# Editing a nanobody against HypA

The target is the bacterial hydrogenase maturation factor HypA.

Target sequence: MVGLWCCVHELSIAQSLVESVRAEMSGHADARVARIGLKVGDLSGVQPDALRFSFEIIVRGTELEQAALDIERVPLTCRCAACNTDFPVLDYRTCCPGCGGEAATPVSGGELQLTYLELE

Starting nanobody, numbered sequentially along the chain: EVQLQASGGGFVQPGGSLRLSCAASGYTSGIKIMGWFRQAPGKEREFVSAINLDVGGATYYADSVKGRFTISRDNSKNTVYLQMNSLRAEDTATYYCAPNKNRFGSYRPSAYDYWGQGTQVTVSS

Folding the sequences together gives this model.
Amino acid sequence: MVGLWCCVHELSIAQSLVESVRAEMSGHADARVARIGLKVGDLSGVQPDALRFSFEIIVRGTELEQAALDIERVPLTCRCAACNTDFPVLDYRTCCPGCGGEAATPVSGGELQLTYLELE
Amino acid sequence: EVQLQASGGGFVQPGGSLRLSCAASGYTSGIKIMGWFRQAPGKEREFVSAINLDVGGATYYADSVKGRFTISRDNSKNTVYLQMNSLRAEDTATYYCAPNKNRFGSYRPSAYDYWGQGTQVTVSS
């Protein structure tokens, strides 16, 4: 598999981003988007570099061609069910470092959010 | 096509709790996000909370409600809940739920496709 499946996913996500940006620009027809702020979580299923590449392809020749993506990665953080401690998850290990419990729920890392537009 | 019914509002004293429900019916395929918004008399509709309906279930909160409200869903019933704790007078409003077919969360009401009837939440002593 040459990664064609991966490119199709991010292309669809980039199309959704363009749609969201255009919807936010309703009422701002004389402004141009200089920067687009995003939060992209480790568990969102979206790779930031692939998203950036797909976005650049989709916006070529459009009003968004010069817009820069400002991508904030959000790490996976879990909460221990036993002691309620929040901890970052490294290497897919979900064992609570404080008590050794294995039951935990995600509290961050699933984000896929348009956070701001910078207009010029 | 998609029908959303918000319910669970009522009268409550400051510091109290309420749980709102948003039940979706009809053609629910393609809905990526369910959002809660509220509108007090004479004010614009404002974002409260949203939940991604995909695997992972990312949640989003307005700063004014973070730590007090919790959004969740029942996967088997196409129902989203908003648990509101530590309610304050400024939380008094009509609460609406709305679907979004776009996977990117948005604070703006214009990004959401449909609005059902809201449910009234009144916080007073």

All structures here are computed, and effects on binding are inferred from those models rather than measured.

1. Q: The binder's Tyr107, in CDR3, lies against the target's Gln113 and hydrogen-bonds to it. What does Y107F do?

A: The design ranks about the same, so the starting sequence stays. Phe107 keeps the packing and loses the hydrogen bond, which suggests that the hydroxyl contributes little.

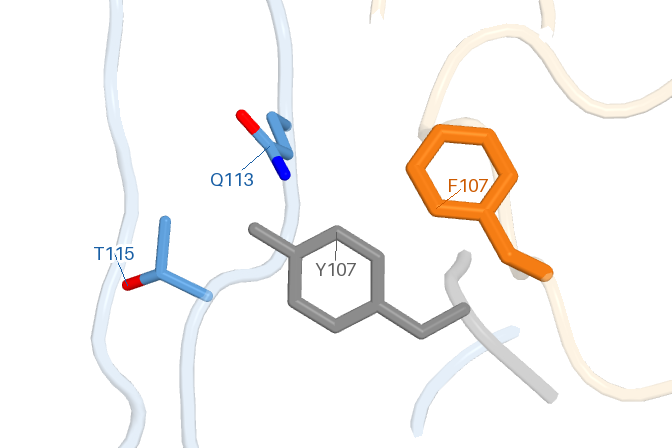
Y107F near Gln113 and Thr115, with the old side chain gray, the new one orange and target residues blue. Only one of the repeated predictions is pictured each time, with dashes for its possible hydrogen bonds; only those that persist from model to model count as bonds in the text.

2. Q: The binder's Asn102, also in CDR3, touches the target's helical Ser16 and hydrogen-bonds to its backbone. How does N102Q fare?

A: It ranks worse and is dropped. The model cannot place this design reliably, so it is unclear why the longer amide fails in this loop.

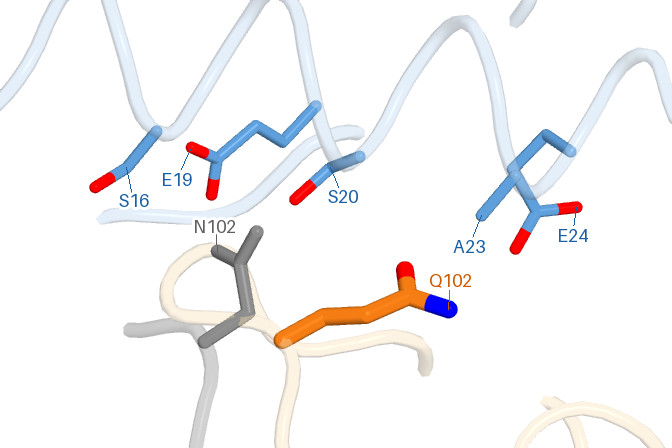
N102Q near the target's Ser16, Glu19 and Ser20.

3. Q: In CDR3, the binder's Arg103 rests on the target's Leu112. What follows from R103Y?

A: The predicted effect is neutral, and arginine stays. Tyr103 keeps Leu112 and also reaches the target's Ser12, Ile13 and Ser16, but the wider contact brings no evident benefit.

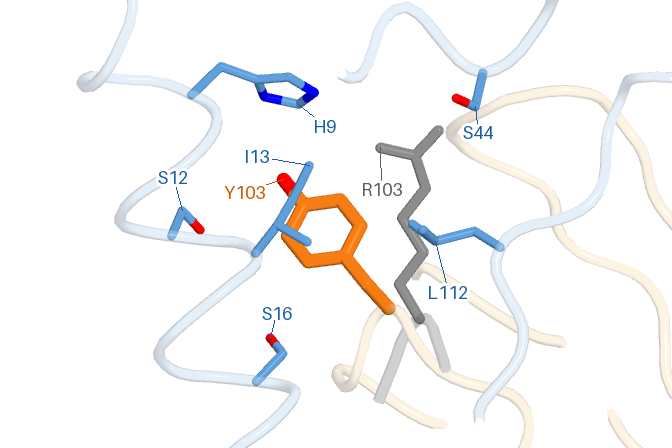
R103Y near the target's Ser12, Ile13, Ser16 and Leu112.

4. Q: The binder's Arg108, further along CDR3, lies against the target's Glu24 and forms a salt bridge with it. What happens with R108N?

A: The ranking hardly moves, and the edit is not kept. Asn108 still touches Glu24 and hydrogen-bonds to it, so a neutral polar partner apparently can stand in for the charge.

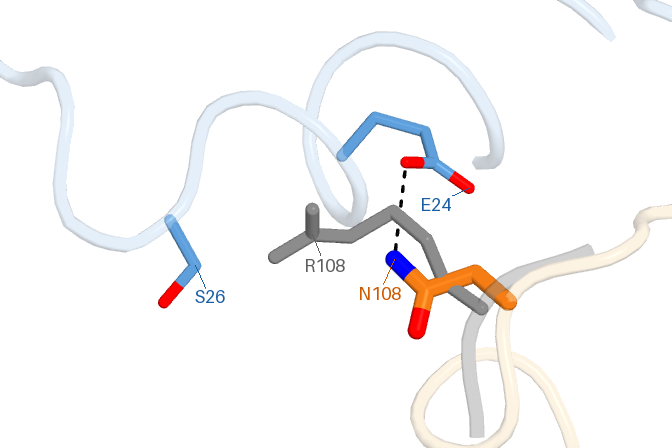
R108N near the target's Glu24 and Ser26.

5. Q: The binder's Phe104, in CDR3, nestles among the target's helical Ile13, Ser16 and Leu17 and its strand residues Leu38, Leu112 and Gln113. What about F104V?

A: The calculation disfavors it, and phenylalanine remains. No dependable pose emerges. Valine is probably too small to fill this largely hydrophobic patch as the ring does.

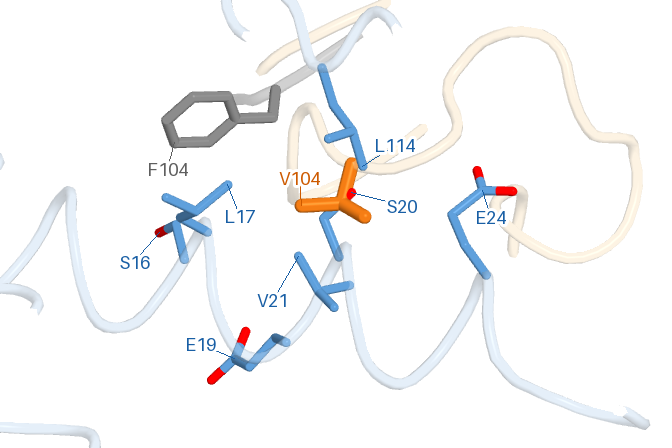
F104V laid onto the earlier design's pose, near the target's Ser16, Leu17 and Leu114.

6. Q: The binder's Gly105, next in the loop, makes no consistent contact with the target. What does G105V change?

A: It is predicted to improve binding greatly and becomes the best design so far. The backbone of Val105 hydrogen-bonds to the backbones of the target's Leu112 and Leu114, and the binder's Ser110 gains a hydrogen bond to Glu24. Glycine is flexible, whereas β-branched valine prefers an extended conformation, so it may hold the loop in shape to pair with the target's strand.

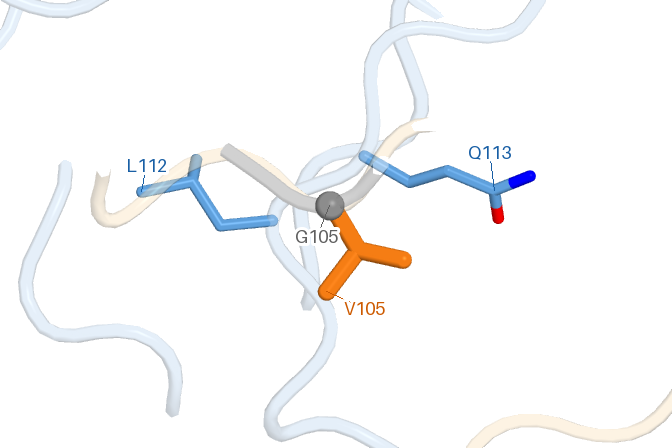
G105V beside the target's Leu112 and Gln113.

7. Q: With Val105 in place, the binder's Asn102 still touches the target's Ser16 and bonds to its backbone. How does N102Q fare now?

A: The predicted effect is positive, and G105V/N102Q becomes the best design so far. Gln102 hydrogen-bonds to Ser16 and reaches the target's Glu19. The binder's Arg103 gains packing and a backbone hydrogen bond with Ser16, and its Tyr60 settles against Leu112, while Phe104 loses Ser16 and Ser110 loses its bond to Glu24. Glutamine's extra reach may help only once valine steadies the loop.

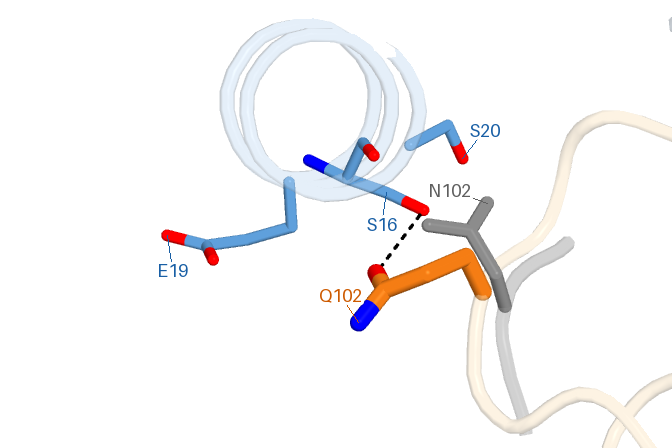
N102Q near the target's Ser16, Glu19 and Ser20.

8. Q: The binder's Val105 pairs through its backbone with the target's Leu112 and Leu114. What is the effect of V105L?

A: The design ranks far worse, so valine stays. Leu105 keeps the pairing and adds contact with the target's Gln113, but the binder's Tyr60, Gln102 and Arg103 lose their packing on Leu112, Glu19 and Ser16, respectively. Longer and not β-branched, leucine may seat the loop differently.

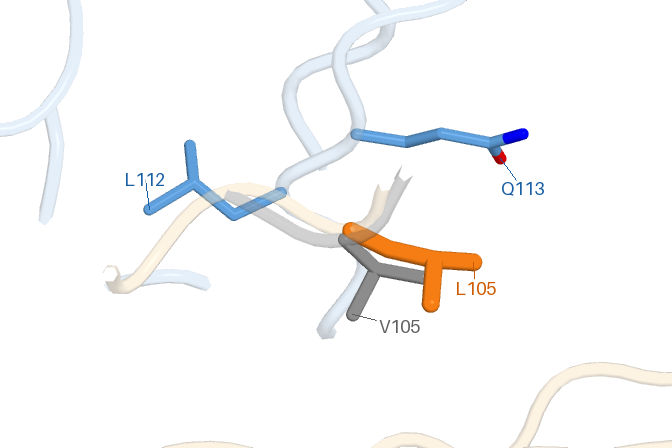
V105L beside the target's Leu112 and Gln113.

9. Q: The binder's Ala111, late in CDR3, sits against the target's Glu24. What does A111E bring?

A: The predicted effect is strongly negative, and the edit is discarded. The model finds no trustworthy placement. A larger, negatively charged side chain plausibly crowds and repels Glu24.

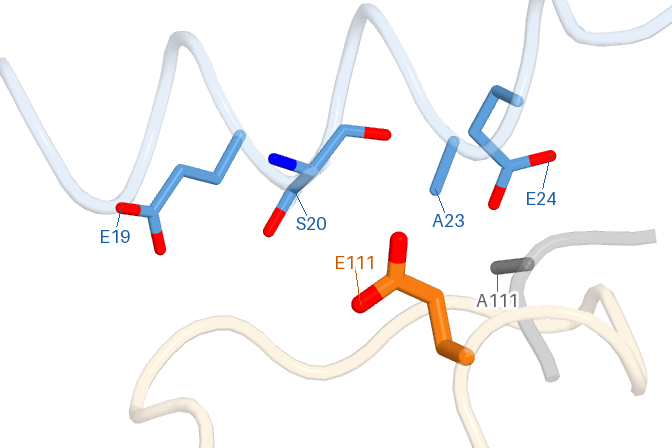
A111E near the target's Ala23 and Glu24.

10. Q: The binder's Arg108 now hydrogen-bonds to the backbone of the target's Thr115, besides packing and pairing charges with Glu24. How does R108Y compare?

A: It is heavily disfavored by the calculation, and arginine is retained. Tyr108 touches the target's Glu24, Leu114, Tyr116 and Leu117 and bonds to the Leu117 backbone, while contacts shift at the binder's Tyr60, Gln102 and Arg103. Unlike arginine or asparagine, it makes no polar bond to Glu24, which may explain part of the cost.

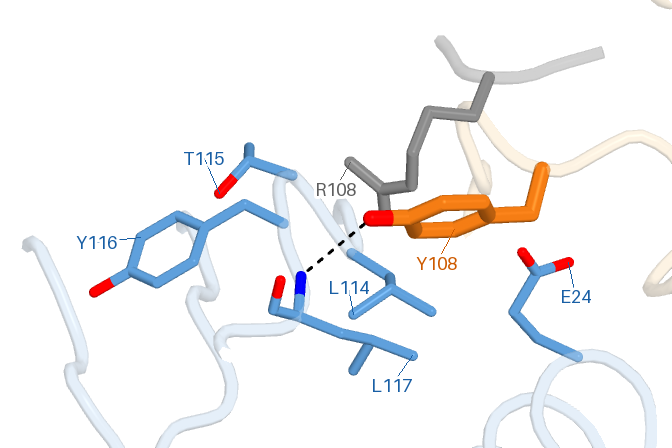
R108Y near the target's Glu24, Leu114, Tyr116 and Leu117.

11. Q: Back at the binder's Val105, paired with the target's Leu112 and Leu114, what does V105A do?

A: It is predicted to impair binding sharply and is set aside. The backbone bonds survive, and the binder's Tyr60 gains contact with Gln113, so the contacts do not explain the drop. Alanine's weaker preference for strands might.

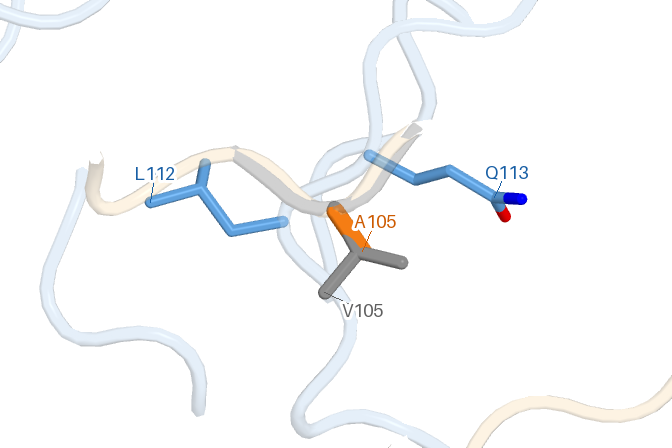
V105A beside the target's Leu112 and Gln113.

12. Q: The binder's Phe104 currently touches the target's Ile13, Leu17, Leu38, Leu112 and Gln113. What comes of F104M?

A: This design ranks much worse, leaving phenylalanine in place. Met104 gives up Ile13 and picks up Leu114. The binder's Arg103 also leaves Ile13, bonding to the target's His9 and Ser44, while Tyr60 and Gln102 lose some packing. Methionine is hydrophobic, but the patch seems to prefer a broad, rigid ring.

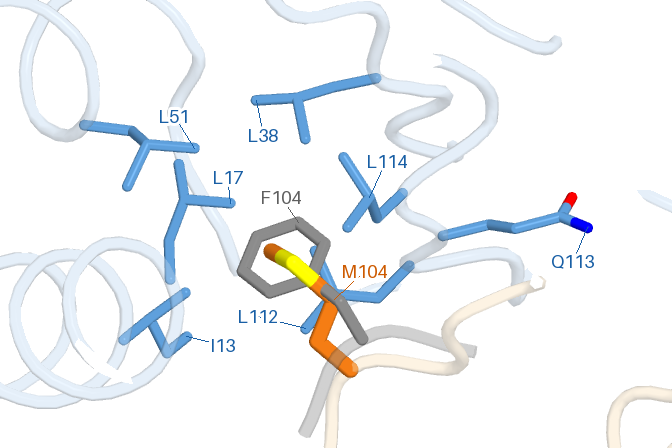
F104M among the target's Ile13, Leu17, Leu38, Leu112 and Leu114.

13. Q: The binder's Ser106, in CDR3, hydrogen-bonds to the target's Glu24. What is the result of S106K?

A: The calculation strongly disfavors it, so serine stays. The pose is too uncertain to interpret. Although lysine complements glutamate's charge, it may be too long for this spot.

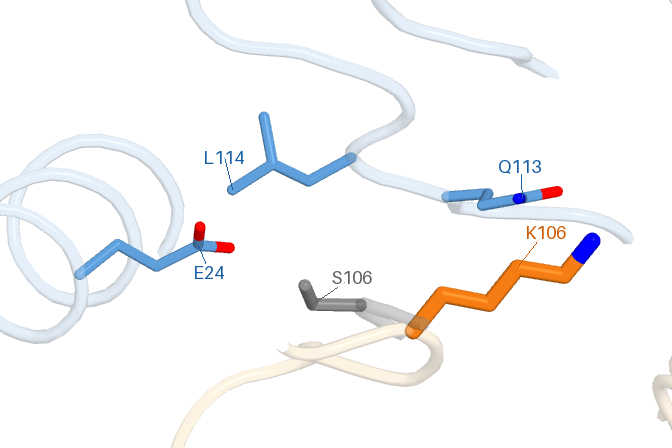
S106K laid onto the earlier design's pose, near the target's Glu24, Gln113 and Leu114.

14. Q: The binder's Ser110, in CDR3, only grazes the target's Ala23 and Glu24. What about S110V?

A: Predicted binding is essentially unchanged, and the edit is not adopted. Val110 rests against Glu24, but this position appears too peripheral for that to matter.

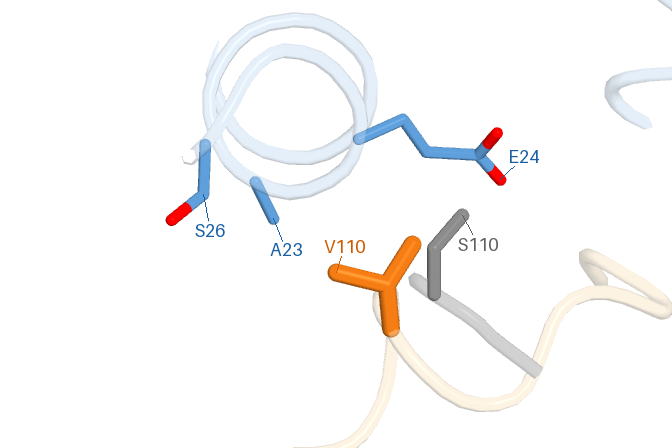
S110V near the target's Ala23, Glu24 and Ser26.

15. Q: The binder's Val105 holds its backbone against the target's Leu112 and Leu114. How does V105S turn out?

A: The predicted effect is markedly negative, and valine is kept. No reliable pose is found. Like glycine, alanine and leucine, serine lacks the β-branch that may shape this stretch of loop.

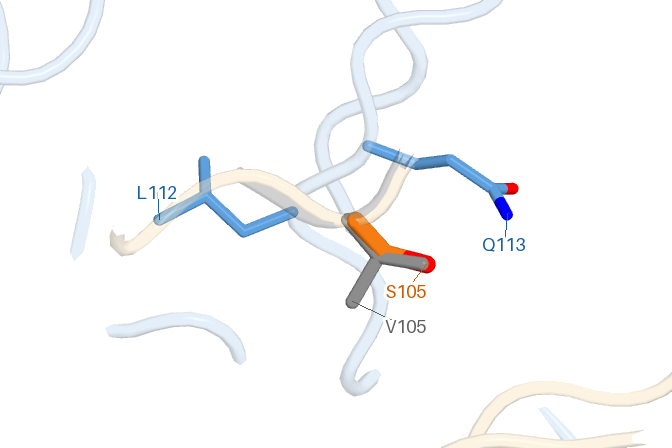
V105S beside the target's Leu112 and Gln113.

16. Q: The binder's Gln102 hydrogen-bonds to the target's Ser16 and lies against Glu19. What does Q102P do?

A: It ranks far worse and is dropped. Pro102 touches the target's Glu19 and Ser20 but makes no bond to Ser16. Losing that bond and constraining the backbone are both plausible costs.

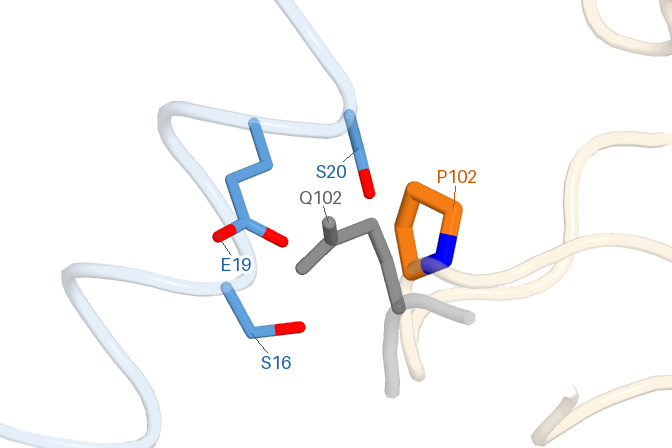
Q102P near the target's Ser16, Glu19 and Ser20.

The best design overall is G105V/N102Q, which ranks far better than the start, with a moderately confident predicted interface.

Final sequence: EVQLQASGGGFVQPGGSLRLSCAASGYTSGIKIMGWFRQAPGKEREFVSAINLDVGGATYYADSVKGRFTISRDNSKNTVYLQMNSLRAEDTATYYCAPNKQRFVSYRPSAYDYWGQGTQVTVSS

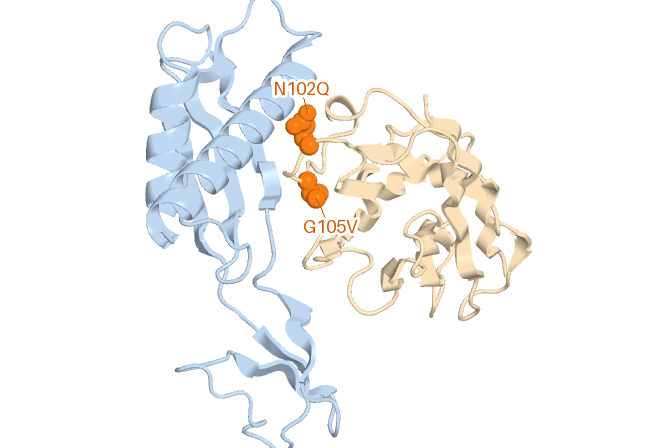
The final complex, with the target pale blue, the binder pale orange and the side chains of G105V/N102Q as orange spheres.

For HypA, the predictions favor a CDR3 that pairs with the target's strand at Leu112 and Leu114 while covering the neighboring helix. The binder's position 105 does best with valine, probably for its β-branched shape. Position 104 wants a large hydrophobic side chain among the target's Ile13, Leu17, Leu38 and Leu112, with phenylalanine the best tried. Glutamine is favored at 102, bonding to Ser16, but only with Val105 present.

The target's Glu24 is best met by a small polar residue at the binder's 106 and a polar partner at 108. The binder's Ala58, in CDR2, and framework Tyr60 add contacts around the target's Gly110 to Leu112, though neither was varied. Binder positions 103, 107 and 110 each tolerate the substitution tried.

The predictions argue against proline at 102, valine or methionine at 104, glycine, alanine, serine or leucine at 105, lysine at 106, tyrosine at 108, and a negative charge at 111 facing the target's Glu24.